Interviewer: Our starting design is a 69-residue minibinder, and its target is heme oxygenase from Pontixanthobacter luteolus, a member of an enzyme family that breaks down heme. Here are both sequences.
Target: MREATSAEHELTELAFEKFDLANPADYTAFLTVHRAALAELEPGLQHAGWSEWKPRLPMAADDLLTLSGEIHVSPCSADRQYDDAAAWGVQYVLEGSRLGGQILCQRIPTGSPRSYLASTPETGRNWRAFCDALDEQAQQHPTAWLDRALTGAKSAFRTFQTLAHKSESSE
Starting binder: SRIEAAVAEIERLNAEGKSTILEYQQYFRVLLEVQDSPEVTPALRARIQALKAAVKRQYLKLQEELRRQ

This is the structural model for those sequences.
């Protein structure tokens, strides 16, 4: 999984390289893009993929509310449905991003809200549990299952890229 | 080879300096997808890495110009 998605991960990092998280305006813009991405990706995961998975949209929304004083209403994507394998792929991207958040959390200004980026010892345990569960799913299914999971992961990375690029469009 | 031809085409387009953000992203994606192919020689790999750096520079320059607008 990691090797097969490394190109999309690198492209995602490239798309976000413009944000200087030590700058409060850039941190707000960064969270705005992440919240929008989670709003597109997470509703379809309620009934597919890893059963222990937990959404992070509320954390991003709460941090953004603290920073901006505004509540941003997410577009409801009730029609975004996942094949179950694809849902595992999307969750792979979302759970993996939590580990990266630990590094990013060190860069944001002191006193800034950080519930979305902050990690706990539980974060690492959840990642290992997810990877073990994903391996079990891959073993229980034909090779084509992993290809569909890969498609889901790539779609998730591309969602982040698209929204990061949209933040550069004005008017 | 087909990979070598793709690399050459991206070199030409990047040198023109007229690409959009999405076009630079696509150049970078193609280079990432081919760089580890078994038919890529060490010489071609070095050329791909140099081109990735050049494409990234154009991409970041254009991003900065758009943010200033």
């Amino acid at each position: 999984m990691r090797e097969a998605t490394s190109a999309e991960h690198e492209l995602t990092e490239l798309a976000f390289e413009k944000f200087d998280l030590a700058n409060p305006a850039d941190y707000t813009a960064f969270l705005t893009v992440h919240r929008a991405a989670l709003a597109e990706l997470e509703p379809g995961l309620q009934h597919a993929g890893w059963s222990e998975w937990k959404p992070r949209l509320p954390m991003a929304a709460d941090d953004l509310l603290t920073l901006s004083g505004e509540i941003h209403v997410s577009p409801c994507s009730a029609d975004r449905q996942y094949d179950d394998a694809a849902a595992w792929g999307v969750q792979y991207v979302l759970e993996g991003s939590r580990l990266g958040g630990q590094i990013l959390c060190q860069r944001i200004p002191t006193g800034s809200p950080r519930s979305y980026l902050a990690s706990t010892p539980e974060t690492g345990r959840n990642w290992r549990a997810f990877c073990d569960a994903l391996d079990e799913q891959a073993q229980q299914h034909p090779t084509a299952w992993l290809d569909r999971a890969l498609t889901g992961a790539k779609s998730a990375f591309r969602t982040f890229q698209t929204l990061a690029h949209k933040s550069e469009s004005s008017e | 080879s087909r990979i070598e031809a793709a690399v050459a085409e991206i070199e030409r387009l990047n040198a023109e300096g007229k690409s959009t953000i999405l076009e630079y992203q696509q150049y970078f994606r193609v280079l990432l997808e081919v760089q580890d192919s078994p038919e890529v020689t060490p010489a071609l790999r070095a050329r791909i890495q140099a081109l990735k750096a050049a494409v990234k520079r154009q991409y970041l320059k254009l991003q900065e110009e758009l943010r200033r607008q």
How does the binder sit?

Designer: Two of its helices lie against the target. On helix 2, I21 and Q25 meet the target's H165, and Q25 also hydrogen-bonds to Q161. F28 and L32 cover a greasy patch around the target's L11, with F28 reaching L14 and L32 reaching A7. R29 forms a salt bridge with the target's E8. On helix 3, K56 pairs with E17, Y59 hydrogen-bonds to H165, Q63 to E168, and R67 pairs with D26 beside K18. All of this is computed, not measured: the effects we discuss come from predicted structures, judged at the interface where the two proteins meet.

Interviewer: Take I21V first. Does the I21V variant hold on to the target more tightly?

Designer: I21 sits on helix 2, against the target's H165. Seemingly yes: the predicted grip is tighter, so V21 enters the current lead. The new valine still rests on H165. It is slightly smaller, which may fit better there, but the listed contacts don't explain the gain.

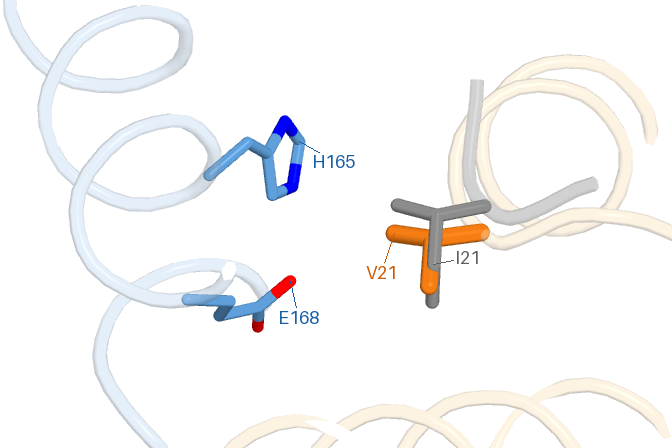
I21V beside the target's H165 and E168, with the old side chain in gray, the new one in orange and target residues in blue. Each close-up shows one of several predicted models, with close polar atoms joined by dashes; the text goes by what most predictions agree on, which may be fewer bonds.

Interviewer: Next is L66R, on helix 3. What does it do to binding?

Designer: In the current lead, L66 sits at the edge of the interface, only grazing the target's E168 and E171. The substitution is predicted to weaken binding. R66 still makes only a glancing contact with E168. Opposite charges could attract here, but no salt bridge appears, so the arginine seems to gain little for its added size and charge.

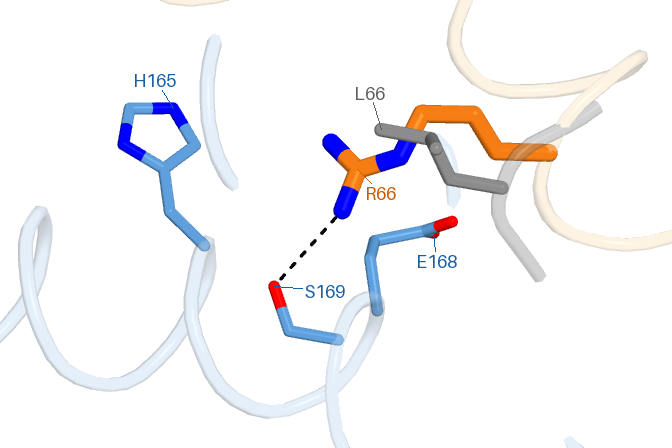
L66R near the target's H165, E168 and S169.

Interviewer: Could you be kind and say whether after Q63Y the binder attaches to the target better than before?

Designer: Q63 lies on helix 3, touching the target's K18 and E168 and hydrogen-bonding to E168. No, it is predicted to attach far less well. The model offers no trustworthy pose for this mutant, so Y63's contacts can't be read. Tyrosine is bulkier and lacks glutamine's amide, which may be what this spot uses.

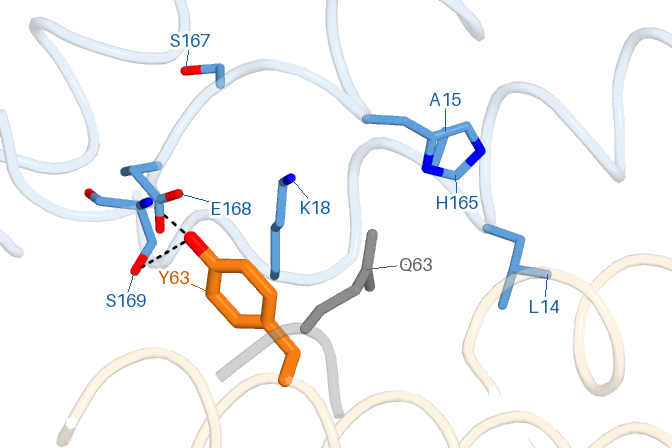
Q63Y with the target's L14, A15, K18, H165, S167, E168 and S169.

Interviewer: Now a double mutant, K56Y + L60Y. Does it represent an improvement in binding to the target?

Designer: Both residues are on helix 3. K56 lies over the target's L14 and forms a salt bridge with E17, while L60 also leans on E17. No, a large regression is predicted. No reliable arrangement emerges for either tyrosine. Losing the positive charge facing E17 may hurt, but the two substitutions came together, so neither can be blamed alone.

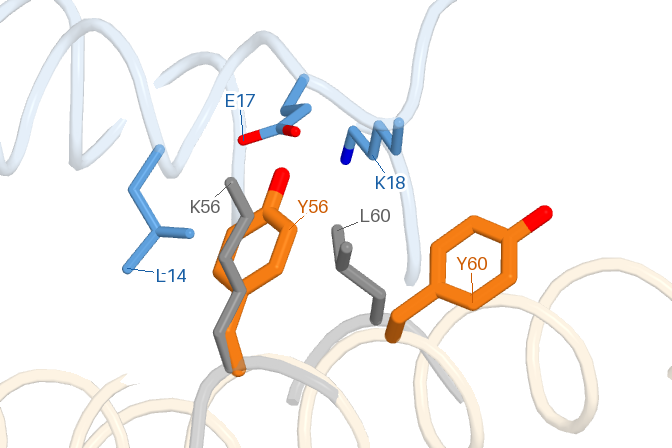
K56Y + L60Y laid onto the earlier design's pose, with the target's L14, E17 and K18.

Interviewer: In a hypothetical where the current lead acquires Y59W, which direction would binding move?

Designer: Y59, on helix 3, rests on the target's L14 and hydrogen-bonds to H165. Sharply downward, by the prediction. The interface is not modelled with any confidence, so W59 has no contacts worth quoting. Tryptophan stays aromatic but is larger and replaces the hydroxyl, so lost polar contact or excess bulk could be the cause.

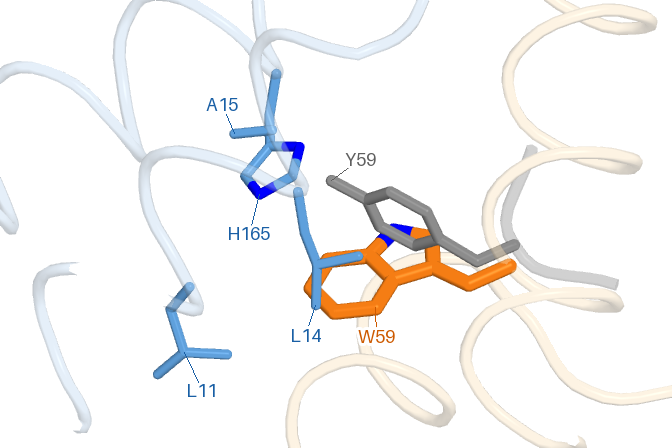
Y59W with the target's L11, L14, A15 and H165.

Interviewer: What about R29Y? Does that variant hold on to the target more tightly?

Designer: R29 is a busy helix 2 residue. It forms a salt bridge with the target's E8, hydrogen-bonds to Q161 and lies along L11, although the like-charged R158 is close. Seemingly not; its predicted grip loosens greatly. The model can't place this mutant dependably. Tyrosine carries no positive charge to answer E8, which is a likely part of the problem.

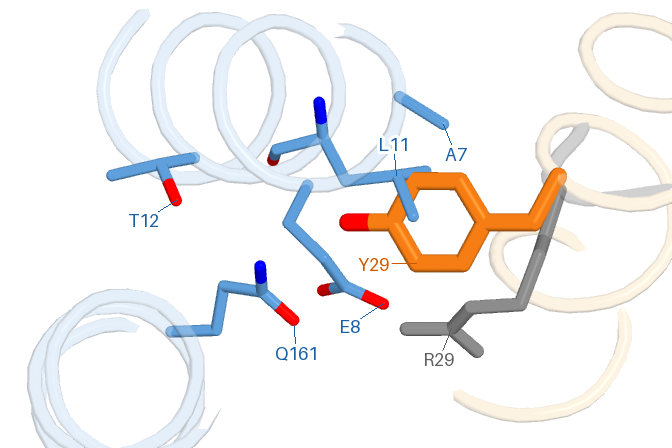
R29Y laid onto the earlier design's pose, with the target's A7, E8, L11, T12 and Q161.

Interviewer: What does Q25E do to binding?

Designer: Q25, on helix 2, hydrogen-bonds to the target's Q161 and packs against H165. Its replacement is predicted to weaken binding severely. No pose is firm enough to show what E25 touches. The two side chains are close in size, so the new negative charge is the likeliest culprit.

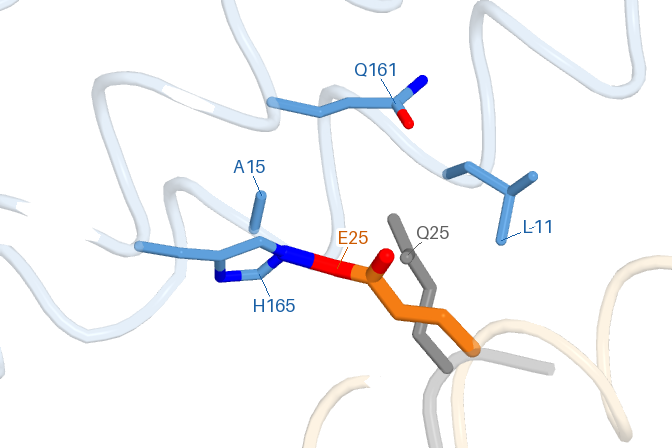
Q25E with the target's L11, A15, Q161 and H165.

Interviewer: Back to helix 3 for K56L. Could you say whether the binder then attaches to the target better than before?

Designer: In the current lead, K56 covers the target's L14 and pairs with E17. No, the mutant is expected to attach much less well. Its computed pose is too uncertain to interpret. Leucine could still suit L14, but it has no charge to offer E17, and that loss is a reasonable suspect.

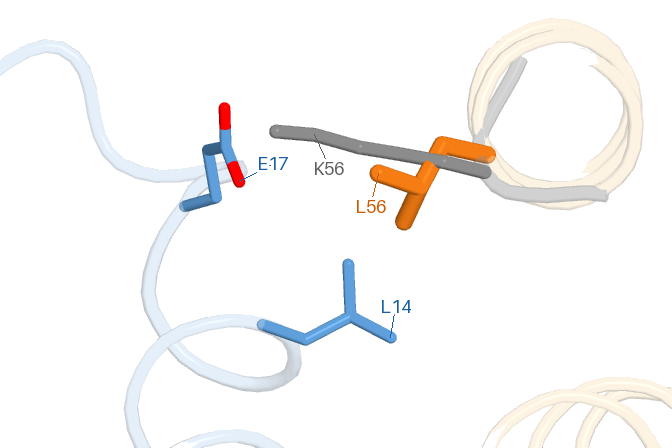
K56L laid onto the earlier design's pose, with the target's L14 and E17.

Interviewer: And K56H at the same position? Does that variant represent an improvement in binding to the target?

Designer: The starting contacts are the same: L14 beneath the lysine and a salt bridge to E17. No, again a large predicted regression. H56 has no settled position in the model. Histidine is shorter than lysine and usually mostly uncharged at neutral pH, so it probably answers E17 less well.

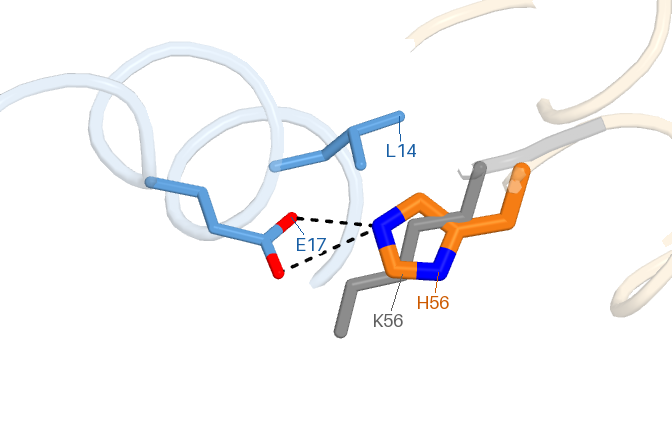
K56H with the target's L14 and E17.

Interviewer: Suppose the current lead acquires L22A. Which direction would binding move?

Designer: L22 is on helix 2, packed against the target's H165. Steeply downward, the prediction says. The model loses confidence in how this mutant docks, so no new contacts can be named. Alanine is much smaller than leucine, and the likely cost is greasy surface next to H165.

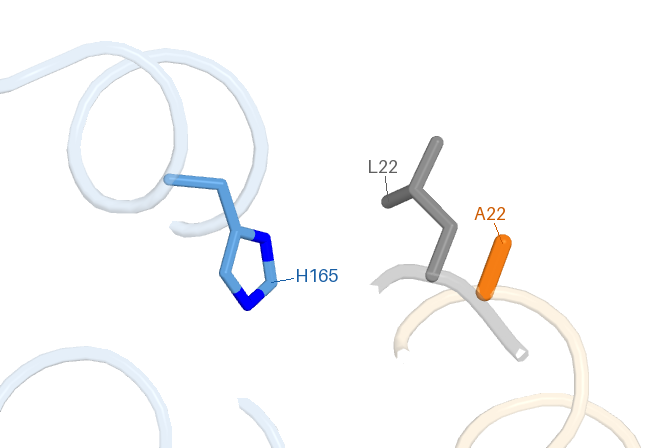
L22A beside the target's H165.

Interviewer: L32I is a gentler swap. Does the L32I variant hold on to the target more tightly?

Designer: L32, on helix 2, nestles among the target's A7, E10 and L11. Seemingly not; its grip is predicted to loosen a great deal. I32 can't be assigned contacts, because the docked arrangement is unreliable. Both side chains are equally greasy and have the same number of atoms, so shape may matter, but the contacts don't settle it.

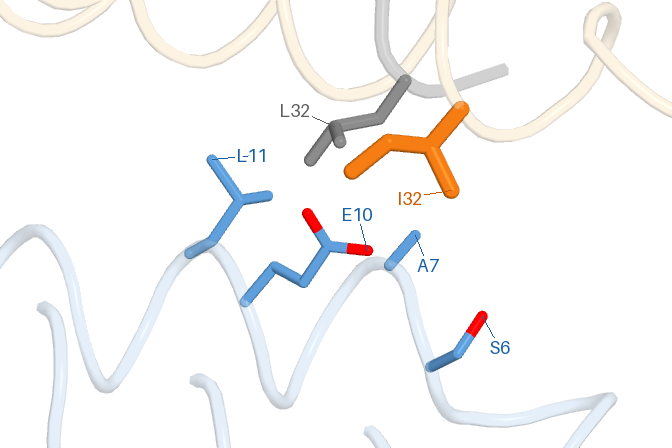
L32I with the target's S6, A7, E10 and L11.

Interviewer: Here is another pair, F28Y + R67H. What does it do to binding?

Designer: F28, on helix 2, covers the target's E10, L11 and L14. R67, on helix 3, hydrogen-bonds to the backbone of K18 and pairs with D26. Together the substitutions are predicted to strengthen binding by a large margin, so both join the current lead. Y28 keeps its greasy contacts and adds a hydrogen bond to E10. H67 keeps the K18 backbone bond, hydrogen-bonds to D26 and E168, and touches F19. Q63 now hydrogen-bonds to the backbone of L14 and A15, while K56 loses its salt bridge with E17. The extra polar contacts may explain the gain, but the pair can't be separated.

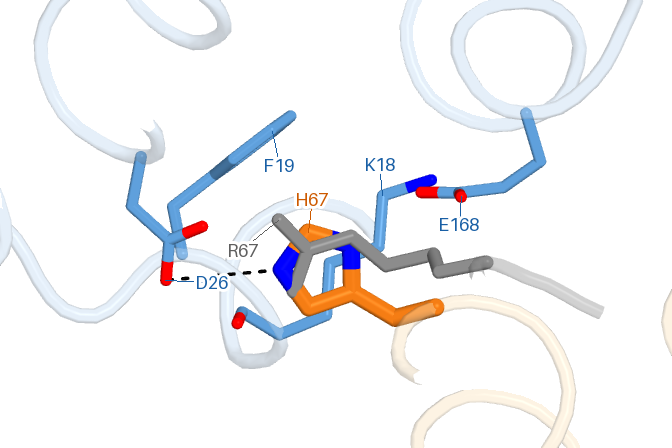
R67H, from the F28Y + R67H mutant, with the target's K18, F19, D26 and E168.

Interviewer: With that lead in place, could you say whether after L66Y the binder attaches to the target better than before?

Designer: L66 still only brushes the target's E168. No, it is predicted to attach less well. Y66 does settle against E168, but H67 loses both its hydrogen bond and its packing there. The larger side chain seems to take over a contact that H67 was already making.

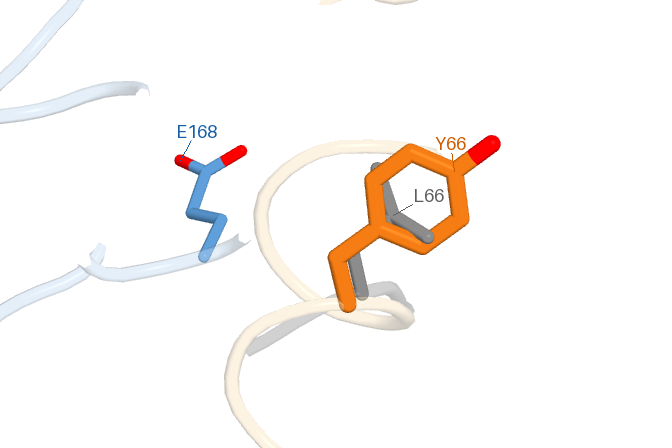
L66Y beside the target's E168.

Interviewer: Next, Q25N + Q63E. Does that variant represent an improvement in binding to the target?

Designer: Q25 hydrogen-bonds to the target's Q161 and packs on H165. Q63 hydrogen-bonds to the backbone of L14, A15 and K18. No, a large regression is predicted. N25 keeps H165 but not the bond to Q161. E63 swaps its backbone bonds for a salt bridge with K18 and sits near the like-charged E168, and H67 loses its bond to the K18 backbone. The new negative charge near E168 may be costly, though the effects of the two can't be told apart.

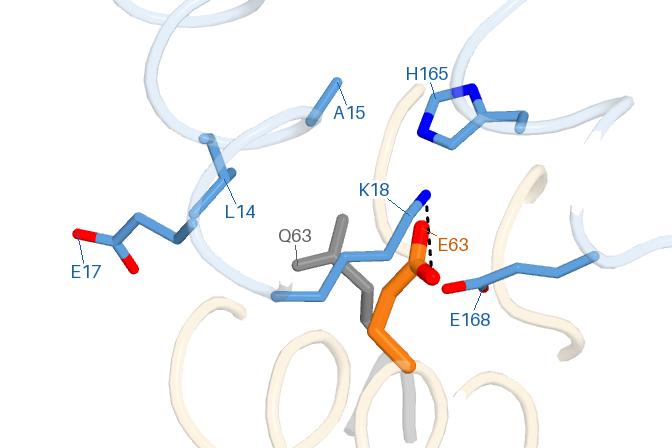
Q63E, from the Q25N + Q63E mutant, with the target's L14, A15, E17, K18, H165 and E168.

Interviewer: If the current lead acquires Q25F, which direction would binding move?

Designer: The glutamine there bonds to the target's Q161 and rests on H165. Upward, most likely: the prediction is plainly better, and F25 is carried forward. The phenylalanine gives up the hydrogen bond but spreads over L11, L14, A15, Q161 and H165. A large aromatic side chain probably suits this mostly greasy pocket better than a polar one.

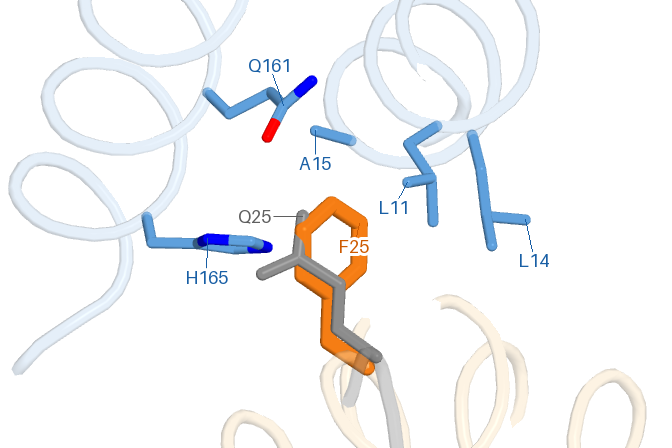
Q25F with the target's L11, L14, A15, Q161 and H165.

Interviewer: Now L22F + R29Q. Does this mutant hold on to the target more tightly?

Designer: L22 packs on the target's H165. R29 has its salt bridge with E8, its hydrogen bond to Q161 and its contact with L11. Seemingly not; the predicted grip is far looser. F22 still meets H165, while Q29 keeps only L11. The missing charge opposite E8 is a plausible cause, but L22F came along with it, so the blame stays shared.

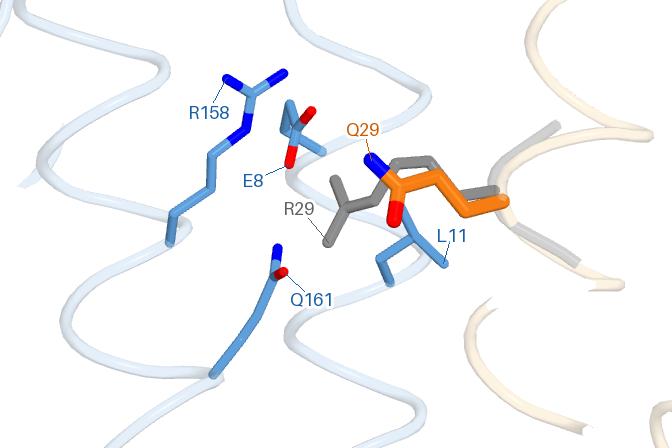
R29Q, from the L22F + R29Q mutant, with the target's E8, L11, R158 and Q161.

Interviewer: And Y28W + L60I? What does that pair do to binding?

Designer: Y28 hydrogen-bonds to the target's E10 and packs on E10, L11 and L14, while L60 rests on L14 and E17. The pair is predicted to weaken binding markedly. W28 keeps the packing but loses the bond to E10, and I60 makes only faint contact. K56 regains its salt bridge with E17, yet Q63 loses its bonds to the backbone of L14 and K18. Fewer polar contacts may be the reason, with neither substitution singled out.

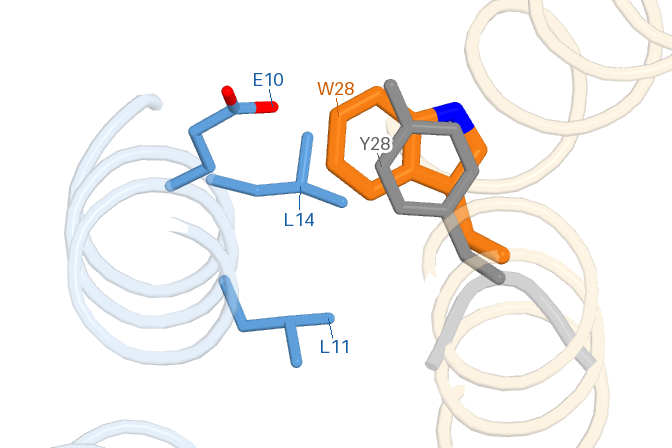
Y28W, from the Y28W + L60I mutant, with the target's E10, L11 and L14.

Interviewer: Which design stands as the best overall?

Designer: The one carrying I21V, Q25F, F28Y and R67H. It is predicted to bind far better than the starting design, with a confidently modelled interface. Whether it binds in reality is unknown.
Final design: SRIEAAVAEIERLNAEGKSTVLEYFQYYRVLLEVQDSPEVTPALRARIQALKAAVKRQYLKLQEELHRQ

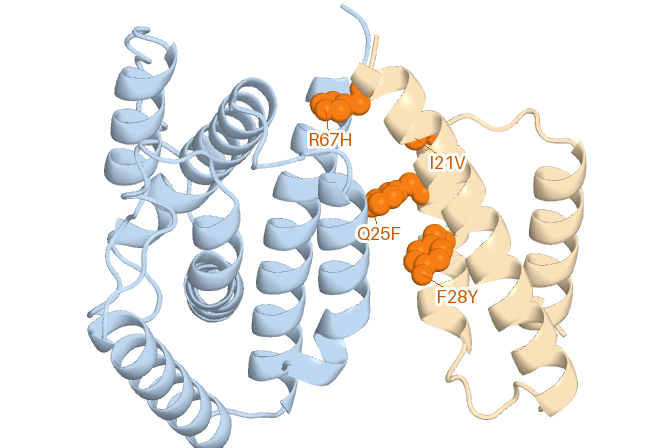
The whole final complex, with the target in pale blue, the binder in pale orange and the side chains that differ from the start as orange spheres.

Interviewer: So what does this target want from a binder?

Designer: The predictions favor a greasy stripe on helix 2 with charges placed beside it. Position 25 should be a large aromatic facing L11, L14 and A15; glutamate there fares badly. Position 28 favors an aromatic, and tyrosine, which also reaches E10, looks best, though it was only tried alongside other substitutions. Leucine is favored at 22 and 32: trimming the first to alanine or reshaping the second to isoleucine is costly. At 21, valine edges out isoleucine.

Arginine is favored at 29, opposite E8. On helix 3, keep tyrosine at 59 and glutamine at 63, where the amide can reach the target's backbone. Lysine is the safest choice at 56, although the reason is less certain, since the best design does without its salt bridge to E17. Histidine at 67 looks promising near K18 and D26, but it arrived together with F28Y. At 66, leucine beats both arginine and tyrosine. Above all, avoid adding negative charge at 25 and be wary of it at 63, and don't assume that a bigger side chain or an extra contact means a better predicted fit.